Biochemist: Which surface of the target does the binder cover?

Structural biologist: A largely helical face of a bacterial ArsC family transcriptional regulator, with hydrophobic side chains among polar and charged ones. All structures here are predictions, and effects on binding are inferred from them, not measured.

Biochemist: The target sequence is MKLYHYPKCSTCKQAIKFLRERGADAQLINIVEQTPSAQELEQMLAIYNGNIKKLFNTSGIQYRELAIKDRLPALSTQQAIELLVNNGMLIKRPFLLLGGNSQVKGAVGFKPEEWSELLV

The starting nanobody is EVQLVESGGGLVQPGGSLRLSCAASGFNFIVNNLAWFRQAPGKEREGVSGIAIFLRITYYADSVKGRFTISSDNAKNTVYLQMNSLRPEDTAVYYCARIKNFVDGEILESRVQYWGKGTLVTVSS

Numbering runs sequentially along each chain, and the best design so far is our template. What happens in the first trial, with I30R in CDR1 and F54L in CDR2?

Structural biologist: The calculation strongly disfavors the pair and yields no reliable complex. Binder I30 only grazes target Q79, whereas F54 lies against target I68, R71, L75 and L83. Losing that ring is the likelier cause, though neither replacement is isolated.

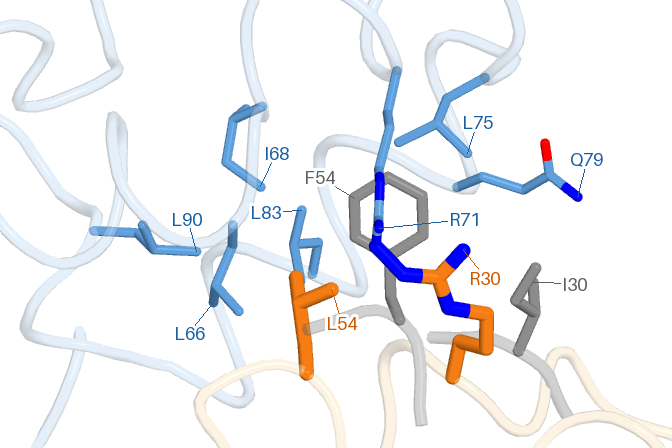
F54L and I30R near target R71, L75 and Q79, with old side chains gray, new ones orange and target residues blue. Each close-up shows one of several predicted models, with close polar atoms joined by dashes; the description keeps to bonds found in a majority of the models.

Biochemist: What about N28H and N32E in CDR1?

Structural biologist: Predicted affinity falls. H28 keeps a hydrogen bond to target E82. E32 still bonds to target N86, but trades its bond to E82 for a nearby like charge, a plausible penalty.

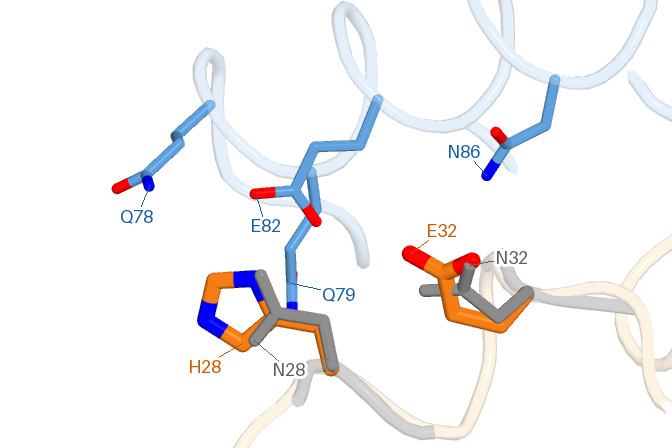
N28H and N32E with target Q79, E82 and N86.

Biochemist: And V103P in CDR3?

Structural biologist: The modelled interaction gets weaker. Neither residue makes steady contact with the target, so contacts don't explain it.

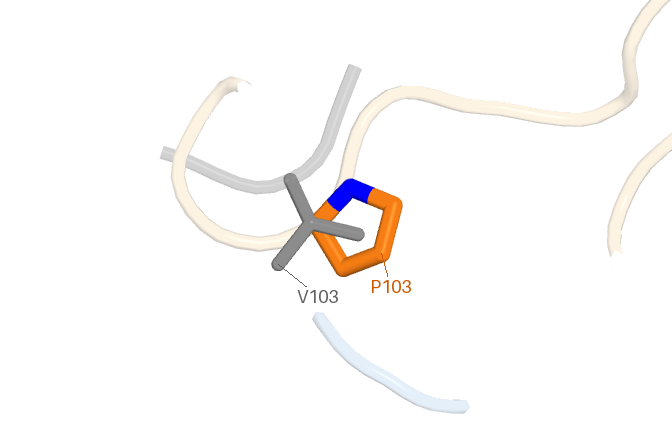
V103P, with no target residue close enough to draw.

Biochemist: How does K100R in CDR3 fare?

Structural biologist: Predicted affinity is essentially unchanged. Lysine hydrogen-bonds to the backbone of target V85, while arginine rests against V85 and bonds to N86, apparently an even exchange.

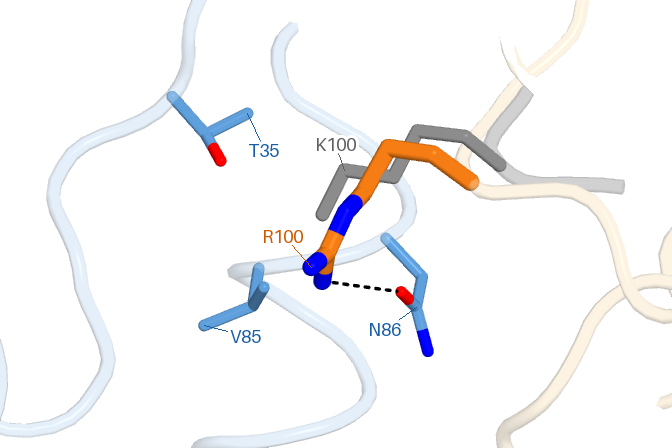
K100R with target T35, V85 and N86.

Biochemist: What of N33H in CDR1 with L55P in CDR2?

Structural biologist: They are predicted to destabilize the complex severely, leaving its arrangement uncertain. In the template, N33 bonds to the backbone of target N86, and L55 touches target L66 and N87. Histidine may fit poorly, or proline may distort CDR2.

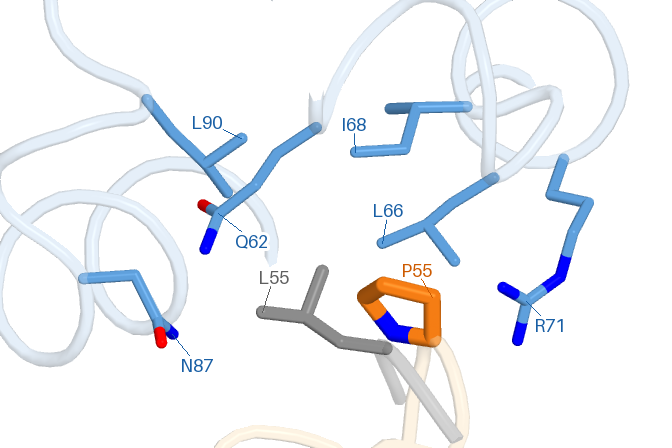
L55P laid onto the template's pose, near target L66 and N87.

Biochemist: Suppose V103P comes with R111H, also in CDR3?

Structural biologist: The calculation disfavors that. Position 103 still has no steady partner, and H111 loses arginine's faint contact with target E33, which explains little.

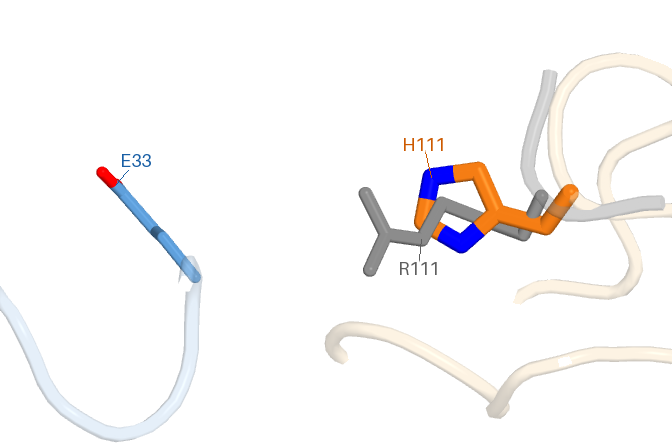
R111H with target E33.

Biochemist: What do N28T and I30S do in CDR1?

Structural biologist: The modelled interaction holds about level. T28 leans on target Q79 instead of bonding to E82, and S30 has no lasting contact. Binder L55 gains target L90 while V31 loses Q79. Neither original side chain seems essential.

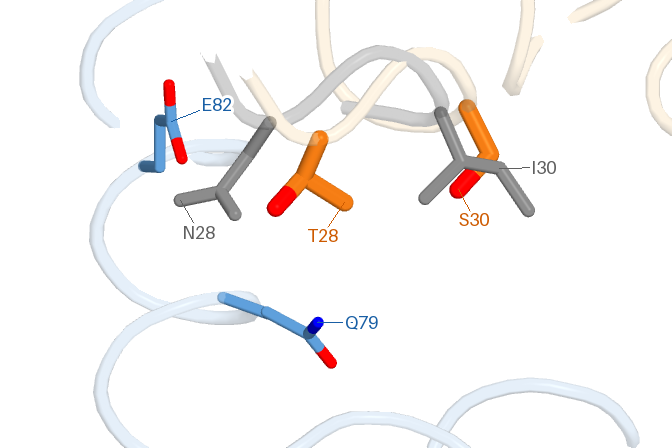
N28T and I30S with target Q79 and E82.

Biochemist: And A52I in CDR2 with S110R in CDR3?

Structural biologist: Predicted affinity rises, and this becomes the template. Neither old residue has a steady contact, but I52 brushes target L83 and N87, and R110 forms a salt bridge with target E33. Binder N33 gains a bond to N87, and L55 shifts from L66 to A67 and L90, while the V31 contact with L75 and the N32 bond to E82 lapse. The salt bridge may help draw CDR3 in, but the credit can't be divided.

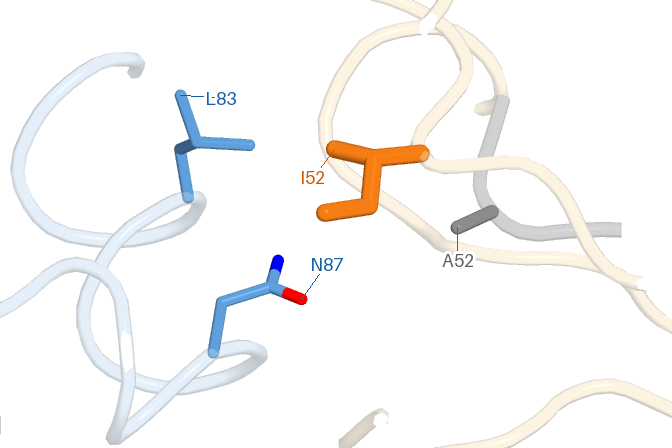
A52I with target L83 and N87.

Biochemist: How about F54K with K100V?

Structural biologist: The pair is heavily disfavored by the calculation, with no dependable placement of the binder. Template F54 contacts target R71 and L75, and K100 contacts N86. Lysine at 54 would put a positive charge beside an arginine and a leucine, probably a poor match, though valine may contribute.

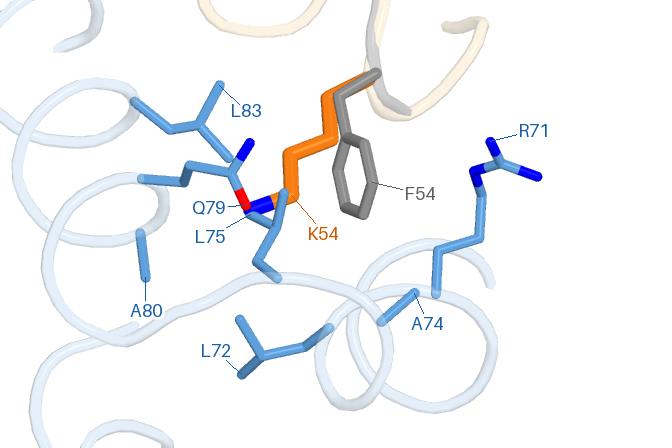
F54K laid onto the template's pose, near target R71, L75 and L83.

Biochemist: What follows from I52T and V103I?

Structural biologist: Predicted affinity falls sharply, and the binding geometry is again unresolved. In this template V103 sits against target Y6 and V32, where isoleucine might be crowded. Threonine also brings a hydroxyl to a position bordering target L83.

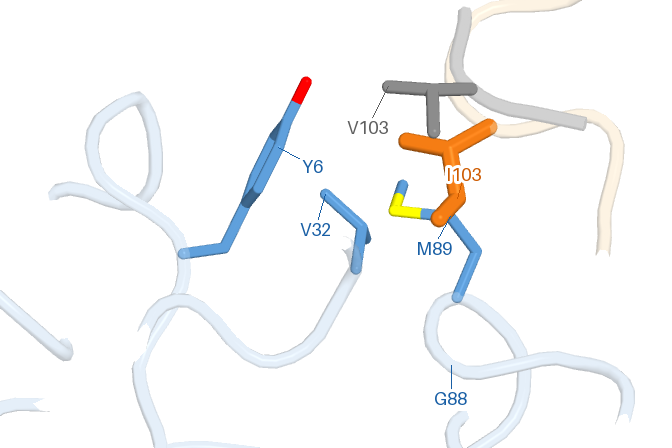
V103I laid onto the template's pose, near target Y6 and V32.

Biochemist: And I52T with N33E?

Structural biologist: The modelled interaction gets much weaker. E33 on the binder keeps a bond to target N87 but loses the one to the N86 backbone, perhaps because glutamate cannot donate to a carbonyl. T52 loses the light touch on L83. Both threonine variants fare badly, but each carries a second replacement.

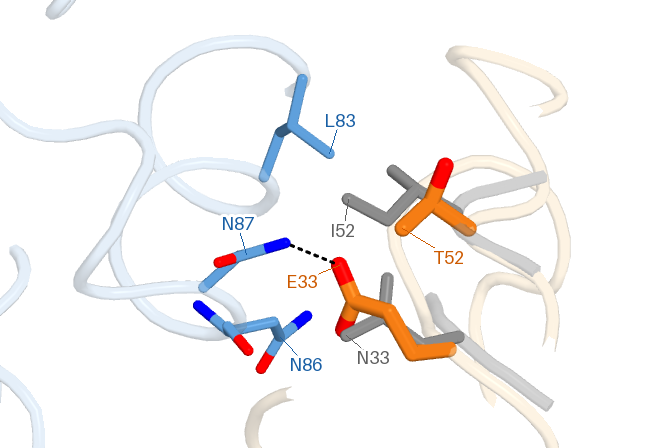
N33E and I52T with target L83, N86 and N87.

Biochemist: What about I52P with D104E in CDR3?

Structural biologist: The calculation is indifferent, so the template stays. E104 preserves aspartate's hydrogen bond to target Y6 and salt bridge with K8. P52 still grazes N87, while binder L55 and I57 shed some contacts and V31 regains L75. Position 52 evidently tolerates another nonpolar shape.

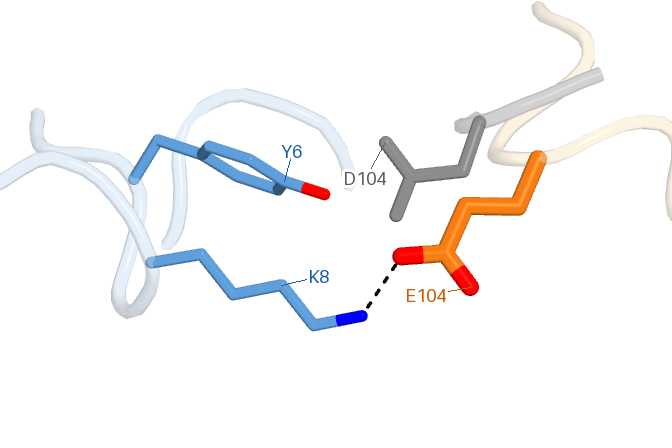
D104E with target Y6 and K8.

Biochemist: What do V103P and R111H do on the present template?

Structural biologist: Here they are predicted to stabilize the complex, and both are carried forward. P103 keeps target V32 but gives up Y6. H111 exchanges arginine's salt bridge with target E33 for a hydrogen bond and close contact, and binder N101 gains a backbone-to-backbone bond with target N86. The same pair is disfavored without I52 and R110, so proline may help only once CDR3 lies against the target.

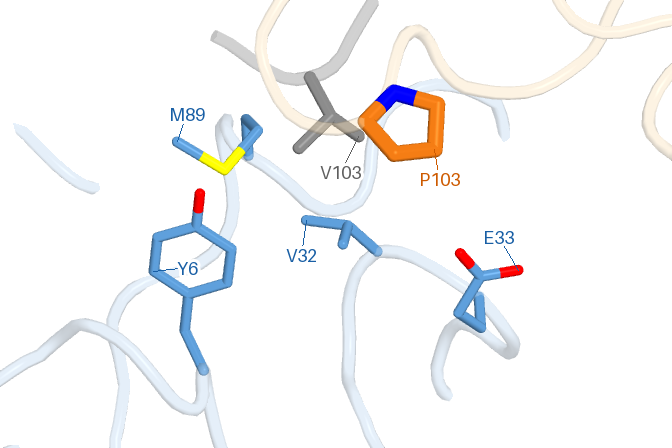
V103P with target Y6, V32 and E33.

Biochemist: And K100F with Q113Y in CDR3?

Structural biologist: Predicted affinity drops steeply. K100 now bonds to target T35 and lies along V85 and N86, but phenylalanine retains only N86. Position 113 skims N86 either way. Binder N32 and N101 lose bonds to N86, and N101 another to G88, suggesting that aromatic bulk disturbs this polar network.

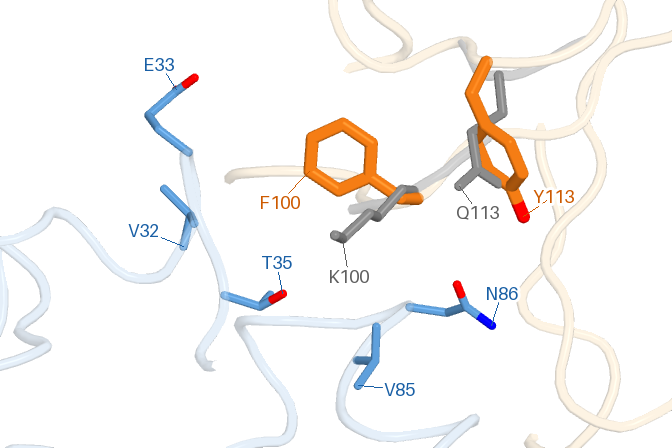
K100F and Q113Y with target T35, V85 and N86.

Biochemist: How does R56M in CDR2 fare with K100N?

Structural biologist: The modelled interaction is about as strong as before. M56 removes a like charge beside target R71, but also most of that contact. N100 keeps only N86, and binder V31 regains L75. Effects may cancel, but lysine's bond to T35 looks dispensable.

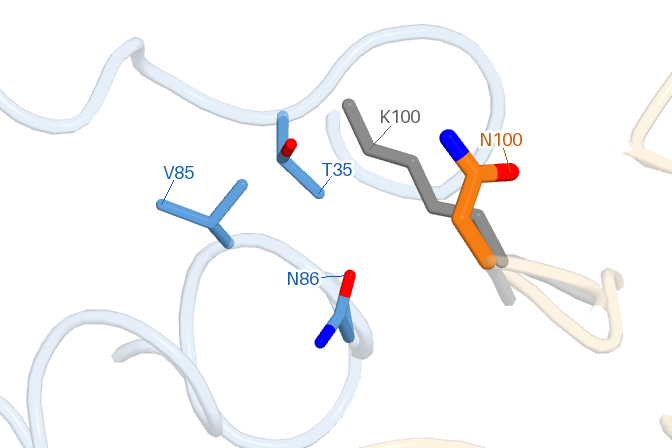
K100N with target T35, V85 and N86.

Biochemist: What does N28D do alone?

Structural biologist: It is favored by the calculation and joins the template. Asparagine here only brushes target Q79 and E82, whereas aspartate hydrogen-bonds to Q79, and binder V31 recovers L75. Those gains seem to outweigh the like charge near E82.

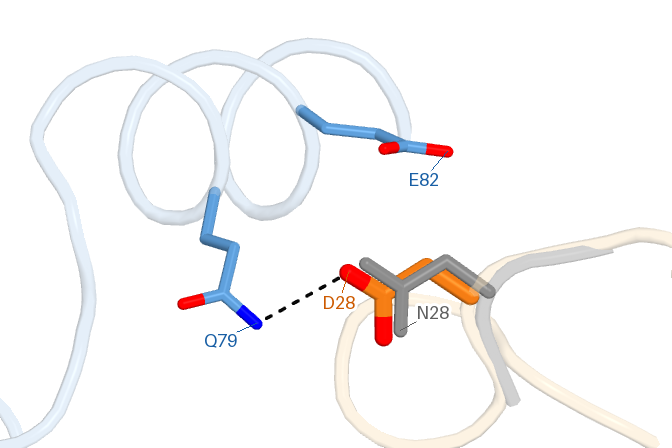
N28D with target Q79 and E82.

Biochemist: What about F54H with N101L in CDR3?

Structural biologist: They are predicted to destabilize the complex greatly, and no trustworthy arrangement emerges. Histidine is more polar than the ring lying against target R71, L75 and L83. Leucine cannot make side-chain hydrogen bonds, and N101 bonds to the backbone at target V32 and G88. Either loss could be responsible.

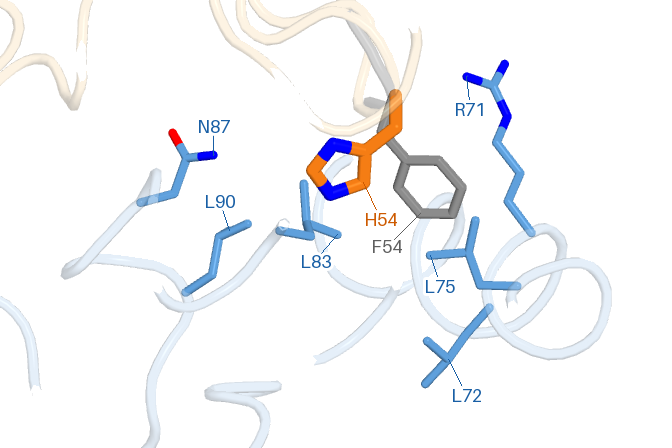
F54H laid onto the template's pose, near target R71, L75 and L83.

Biochemist: And D28S with R110G?

Structural biologist: Predicted affinity falls. S28 loses the bond to target Q79 and G110 the salt bridge with target E33, and both losses may matter.

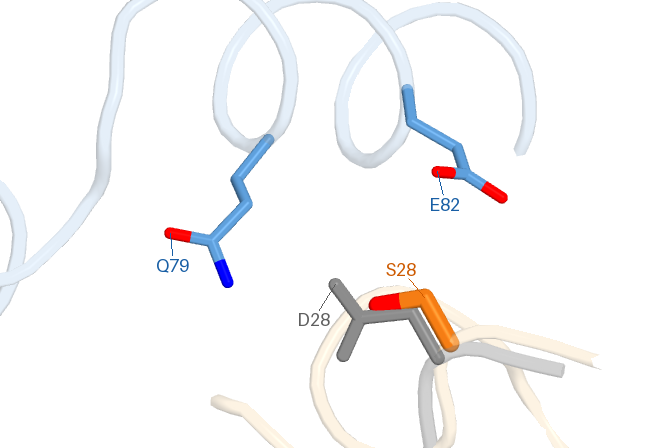
D28S with target Q79 and E82.

Biochemist: Which design comes out best overall?

Structural biologist: The one with N28D, A52I, V103P, S110R and R111H. The calculation favors it far above the start and models its interface confidently. Its sequence is EVQLVESGGGLVQPGGSLRLSCAASGFDFIVNNLAWFRQAPGKEREGVSGIIIFLRITYYADSVKGRFTISSDNAKNTVYLQMNSLRPEDTAVYYCARIKNFPDGEILERHVQYWGKGTLVTVSS

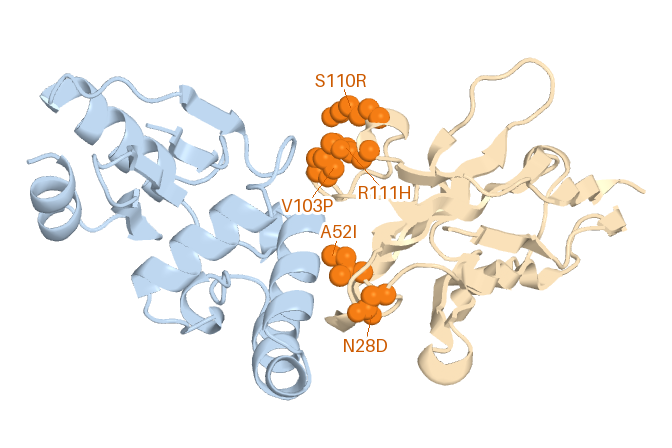
The final complex, with the target pale blue, the binder pale orange and side chains that differ from the start as orange spheres.

Biochemist: So what does this target want from a binder?

Structural biologist: The predictions favor hydrophobic binder residues on its helices: V31 and F54 against target L75 and L83, L55 against A67, I68 and L90, and a nonpolar residue at 52. Binder N32, N33 and N101 supply hydrogen bonds around target N86, and D28 adds one to Q79. CDR3 does best with an acid at 104 for target Y6 and K8, R110 and H111 for E33, and P103 against V32, though P103 and H111 help only alongside I52 and R110.

The predictions argue against replacing F54 or those asparagines, and against threonine at 52. At 100, polar side chains are tolerated, while variants with hydrophobic ones fare badly. All these warnings come from paired replacements, so each is an inference.